# Reshaping a minibinder at the edge of an L7Ae family protein

A lysine, long and positively charged, sits in the loop at the very start of our target, a ribosomal L7Ae/L30e/S12e/Gadd45 family protein from Candidatus Stercoripulliclostridium. A 90-residue minibinder meets this loop with its helix 4, while its helix 1 lies across neighbouring helices and a strand.

Target: MKQSIIDLLSADKVIGLRQVNRGIGDDAIRCVLIAADTEERIRRELTALCRSRGVPVRFVPSKEELGKAVGIDVDCATVGILKVRSAVSANGLSTETK

Starting binder: SRNMDKARILIHELKLSLAEVLKDDPGFAEEIASFFDDKMEKSKTAEEALVKISAYLKKVKAESSNPELKDLLQEYIEHIESFIQKIRNQ

Predicted complex (target, then binder):
Amino acid sequence: MKQSIIDLLSADKVIGLRQVNRGIGDDAIRCVLIAADTEERIRRELTALCRSRGVPVRFVPSKEELGKAVGIDVDCATVGILKVRSAVSANGLSTETK
Amino acid sequence: SRNMDKARILIHELKLSLAEVLKDDPGFAEEIASFFDDKMEKSKTAEEALVKISAYLKKVKAESSNPELKDLLQEYIEHIESFIQKIRNQ
Repeated sequence: MKQSIIDLLSADKVIGLRQVNRGIGDDAIRCVLIAADTEERIRRELTALCRSRGVPVRFVPSKEELGKAVGIDVDCATVGILKVRSAVSANGLSTETK
Repeated sequence: SRNMDKARILIHELKLSLAEVLKDDPGFAEEIASFFDDKMEKSKTAEEALVKISAYLKKVKAESSNPELKDLLQEYIEHIESFIQKIRNQ
């Protein structure tokens, strides 16, 4: 069972194509959100990059809605959800996911 | 509102998953998606829309013999109900 997109929208993240590409290259991203109305070539290129690095992709309906959901005053094509830093408590208390 | 924007994002993701799970029955997928659109449009708050959508999904799940659909609906009922509780705690 995958993490709710509501929870991802509240997580630590980087905003915008440049920062997302950099974060993927730095192996810092655990999930990428992409607005469906992003220009097709950009969507395809970013999706392919994520696939090649094993980074899950989730789609959101529009740049306007993604921008509002993450609390910025501008349209947002993509967001990179940052990897959770190692914690002493086991987040995966065997409650994952069915 | 920001809750409504988040609700639209959650419901959009569910619609995409339904279209894939029900690819062999696109009329049923469209019927379900139309119910979501109606409640999202006519409700005054995200909570109002999500409560109605959750109740509807429970009925669809109970009436279905498609295990892939039942699993998908269970997952999103849980996500929707978790979000409703977060809204109520604001």

Every structure here is computed, and every outcome reflects how a prediction model scores the interface, with nothing measured.

## 1. E78N

E78N leaves the score about level with the starting design. The binder's Glu78, in helix 4, rests against the target's Met1, while the shorter Asn finds no lasting partner. The binder's Glu75, Tyr76 and His79 lose their hydrogen bonds to the target's Lys2, and its Lys6 gains one to the target's Ser10. The Met1 contact seems dispensable, but the starting design remains the running best.

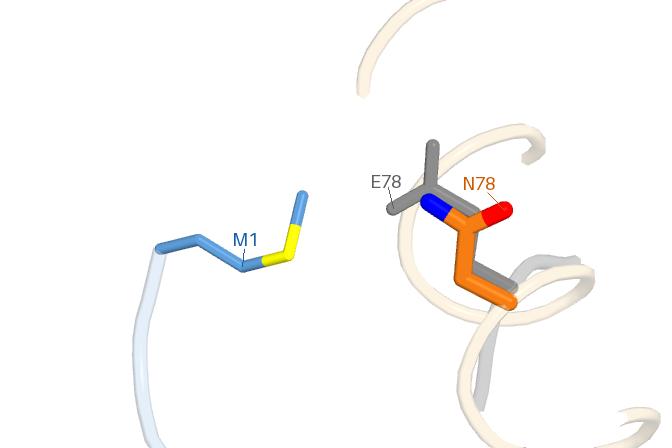
E78N beside the target's Met1, with the old side chain gray, the new one orange and target residues blue. Only one of the repeated predictions is pictured each time, with dashes for its possible hydrogen bonds; the description keeps to bonds found in a majority of the models.

## 2. E75R

With E75R, the binder is less likely to bind, by the model. Glu75 in helix 4 touches the target's Met1 and Lys2 and hydrogen-bonds to the Lys2 backbone. Arg keeps none of this, and the bonds from the binder's Tyr76 and His79 also go, although its Lys6 now touches the target's Ala69. An acid probably suits this positively charged end of the target better.

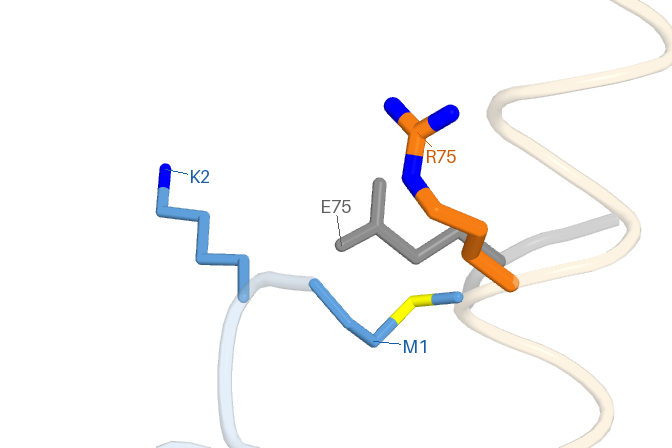
E75R near the target's Met1 and Lys2.

## 3. H12M

The H12M mutant is far inferior by the score. His12, in the binder's helix 1, lies against the target's Pro61, and with Met the model cannot place the binder reliably. Flat rings often stack well on proline, and a flexible chain may be a poor substitute.

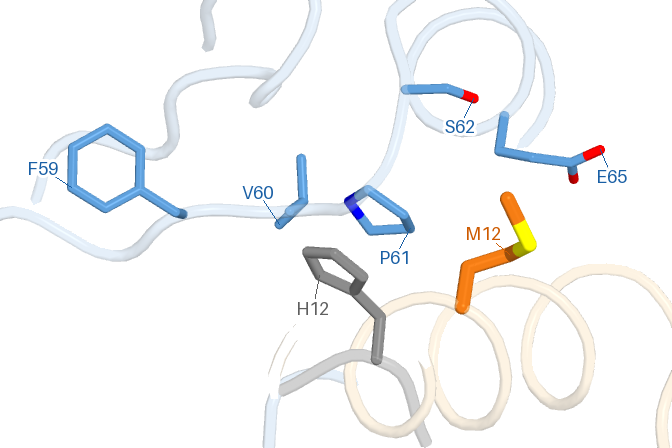
H12M with the target's Phe59, Val60, Pro61, Ser62 and Glu65.

## 4. H79L

H79L makes binding much less likely, by the model. His79 in helix 4 hydrogen-bonds to the backbone of the target's Lys2 and sits against its Ser4. Leu yields no trustworthy arrangement of the complex, perhaps because a hydrocarbon side chain cannot satisfy that polar backbone.

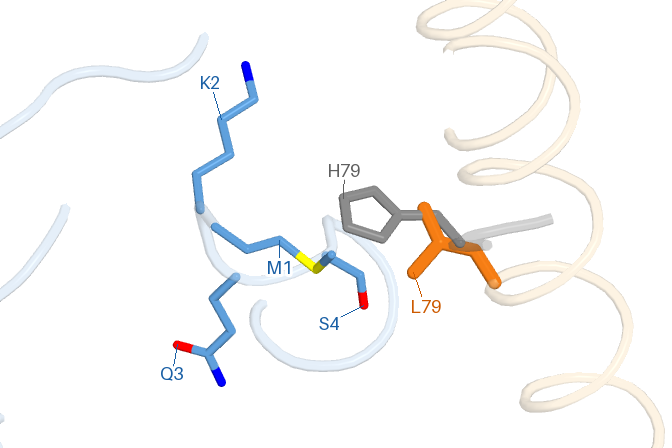
H79L alongside target residues Met1 to Ser4.

## 5. H12F

For H12F, the score is far superior. Where the binder's His12 touches only the target's Pro61, Phe reaches Ala36, Phe59 and Val60 as well. A larger, nonpolar ring appears to keep the flat shape that Met lacks while covering more of this hydrophobic patch. This mutant becomes the running best.

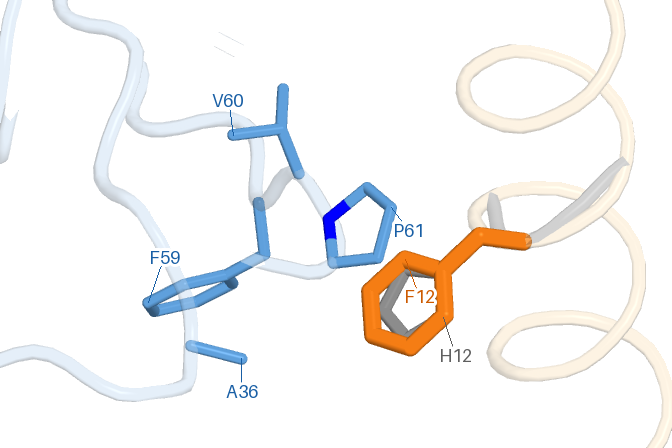
H12F with the target's Ala36, Phe59, Val60 and Pro61.

## 6. Y76F

Y76F is inferior to the running best by the score. Tyr76 in helix 4 hydrogen-bonds to the target's Lys2, and Phe, the same ring without its hydroxyl, has no persistent contact. The polar tip seems to be what engages the target.

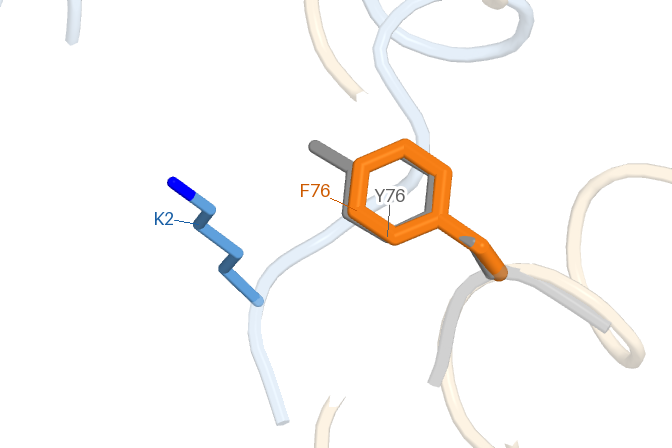
Y76F next to the target's Lys2.

## 7. F83V

By the model, F83V is much less likely to bind. Phe83, further along helix 4, leans on Ile6 in the target's first helix. With Val there is no dependable prediction of the complex. It is probably too short to cover that isoleucine, and its branching near the backbone is awkward in a helix.

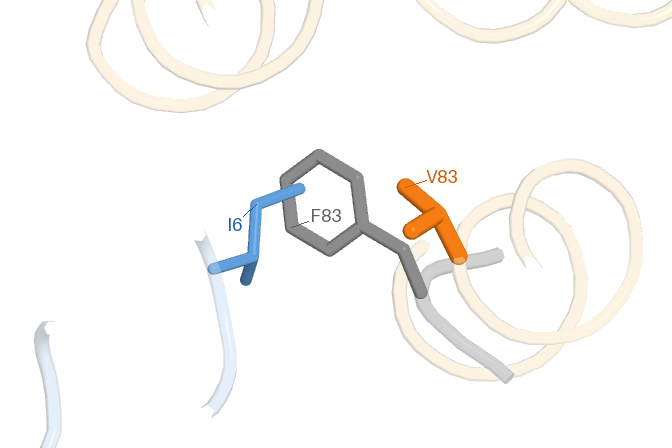
F83V opposite the target's Ile6.

## 8. Y76I

Y76I gives a far inferior score. Ile cannot form the hydrogen bond that the binder's Tyr76 makes with the target's Lys2, and the model settles on no convincing placement. Losing length as well as the polar tip may explain why it fares worse than Phe.

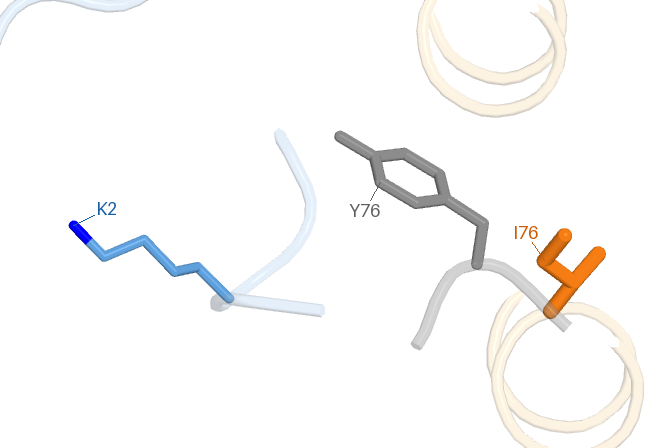
Y76I next to the target's Lys2.

## 9. E75Y

Binding is much less likely with E75Y, by the model. Like the binder's Glu75, Tyr touches the target's Met1 and Lys2 and bonds to the Lys2 backbone. Its neighbours suffer, however: Tyr76 and His79 lose their bonds to Lys2, and Glu78 leaves Met1. These losses alone don't explain the drop, since E78N shares them. The missing negative charge, common to Tyr and Arg, may matter more.

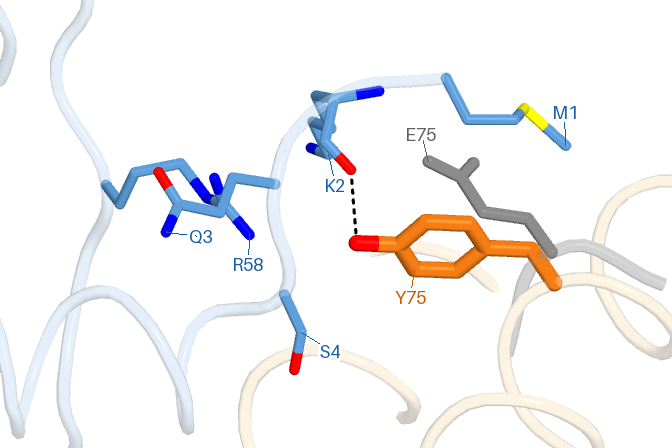
E75Y with target residues Met1 to Ser4 and Arg58.

## 10. F12V

The F12V mutant comes out far inferior by the score. The binder's Phe12 spans the target's Ala36, Phe59, Val60 and Pro61, whereas Val leaves the complex uncertain. Val and Met are both hydrophobic, so this patch seems to need a ring's breadth too.

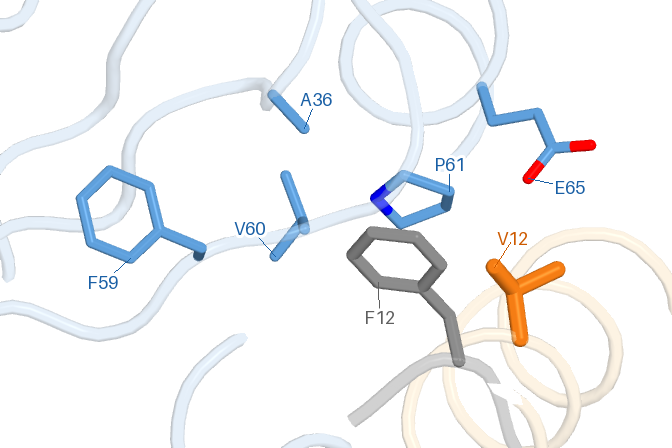
F12V with the target's Ala36, Phe59, Val60, Pro61 and Glu65.

## 11. H79N

H79N is less likely to bind than the running best, by the model. Asn at binder position 79 still touches the target's Ser4 but gives up both the packing and the hydrogen bond with Lys2. The binder's Glu75 and Tyr76 lose their bonds to Lys2 too, and Glu78 parts from Met1. Polarity apparently helps, given the result for Leu, but Asn may lack the reach of His.

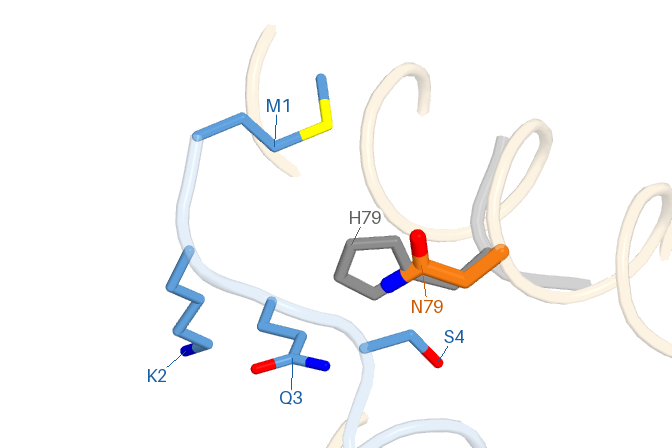
H79N alongside target residues Met1 to Ser4.

## 12. K6L

By the score, K6L is superior. Lys6 in the binder's helix 1 only grazes the target's Ile6, Leu9, Ser10 and Ala69, while Leu settles against Ile6. A nonpolar side chain plausibly suits this mostly greasy surface. Nearby, the binder's Arg2 gains a hydrogen bond to the backbone of the target's Lys68, and its Asp5 loses touch with that lysine. K6L joins H12F in the running best.

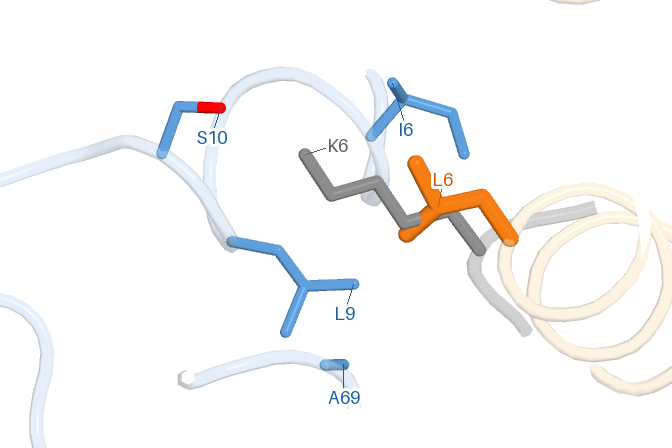
K6L with the target's Ile6, Leu9, Ser10 and Ala69.

## 13. Y76R

With Y76R, the score hardly moves. The binder's Tyr76 lies against the target's Lys2 and hydrogen-bonds to it, whereas Arg brings positive charge close to Lys2 and the target's Arg58. Elsewhere, the binder's Asp5 gains a salt bridge to the target's Lys68, and its Leu10 slips off the target's Ile5. The contacts don't readily explain this tolerance, though Arg, unlike Phe or Ile, is long and polar at the tip. Tyr stays.

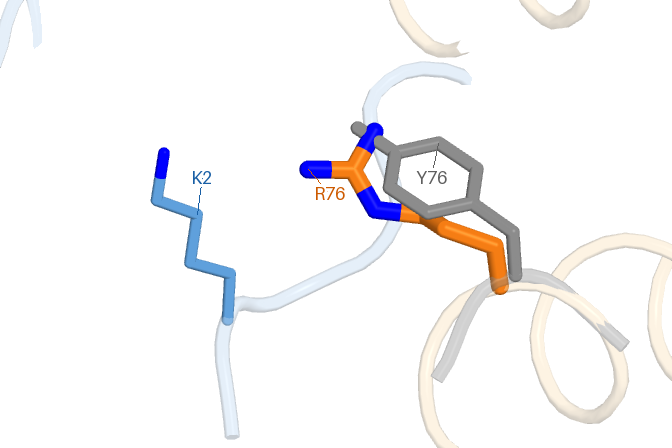
Y76R next to the target's Lys2.

## 14. L16G

L16G is about as likely to bind as the running best, by the model. Leu16 in helix 1 merely brushes the target's Phe59, so Gly gives up little by making no regular contact. At the target's Lys68, a salt bridge from the binder's Asp5 replaces the backbone bond from its Arg2. The position looks peripheral, and the mutation is not kept.

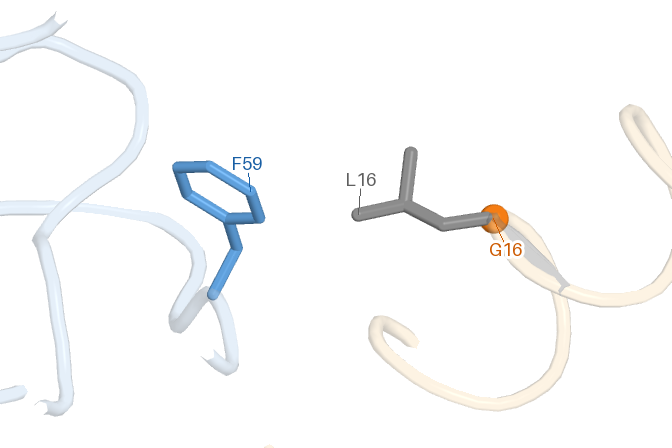
L16G near the target's Phe59.

## 15. F12V

Made now with K6L in place, F12V is far inferior by the score. Removing the binder's ring from the target's Ala36, Phe59, Val60 and Pro61 again leaves no reliable placement. The added packing from the binder's Leu6 does not appear to compensate.

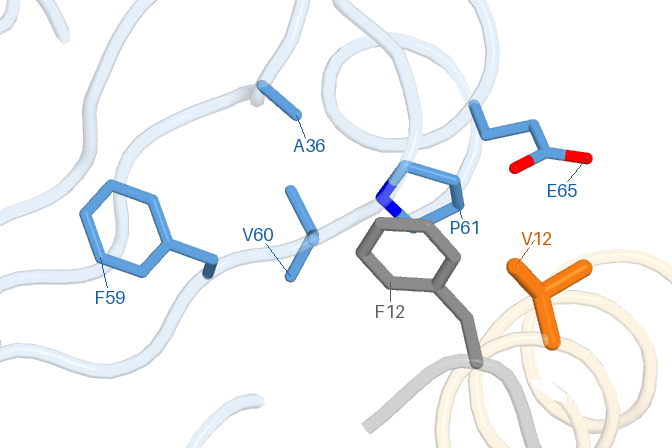
F12V with the target's Ala36, Phe59, Val60, Pro61 and Glu65.

## 16. H79D

The model finds H79D less likely to bind. Like Asn, Asp at binder position 79 keeps the target's Ser4 but loses Lys2, and the bonds from the binder's Glu75 and Tyr76 vanish with it. Even a charge that complements lysine seems unable to replace the reach and shape of His.

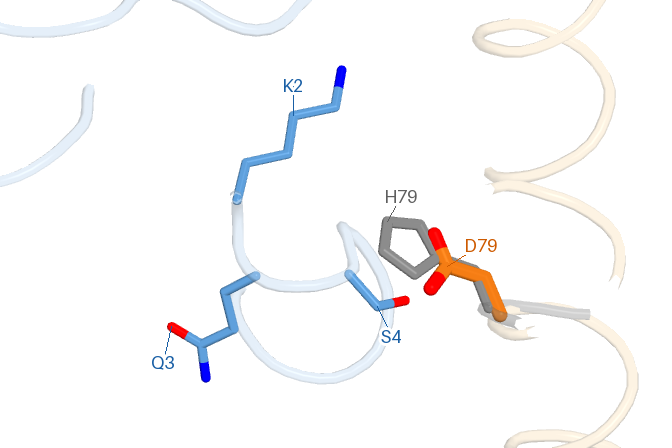
H79D with the target's Lys2, Gln3 and Ser4.

## 17. L10D

L10D proves far inferior by the score. Leu10 in the binder's helix 1 nestles against the target's Ile5 and Ile6, and with Asp the model finds no credible complex. Burying a charge against these isoleucines would probably cost it water without offering a partner.

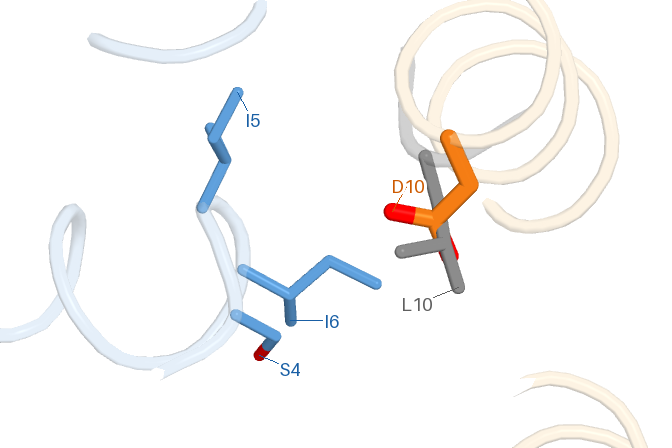
L10D with the target's Ser4, Ile5 and Ile6.

## What this target wants

The best design overall carries H12F and K6L. It is far superior to the start by the score, and its interface is predicted with confidence.

Final binder: SRNMDLARILIFELKLSLAEVLKDDPGFAEEIASFFDDKMEKSKTAEEALVKISAYLKKVKAESSNPELKDLLQEYIEHIESFIQKIRNQ

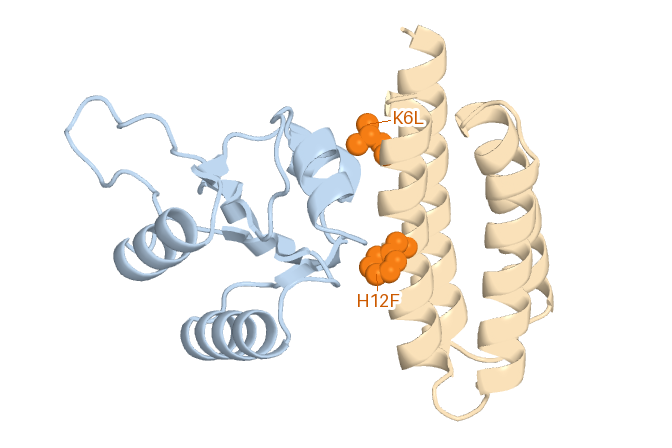
The final complex, with the target pale blue, the binder pale orange and the side chains changed by K6L and H12F as orange spheres.

The predictions favor an aromatic ring at binder position 12, ideally Phe, over the target's Pro61 and the adjoining strand. They also favor substantial nonpolar side chains around the target's Ile5 and Ile6, supplied by the binder's Leu6, Leu10 and Phe83. The binder's Ile9 adds packing, and its Glu13 and Lys86 form salt bridges with the target's Arg58 and Asp7, though these positions are untested.

Around the target's Lys2, the model prefers polar binder residues: Glu at 75, His at 79, and a long, polar-tipped side chain at 76, where Tyr and Arg fare alike. Positions 16 and 78 tolerate the smaller residues tried. The predictions argue against shrinking either phenylalanine, putting an acid at position 10, removing the acid at 75, or offering the Lys2 loop purely hydrophobic side chains.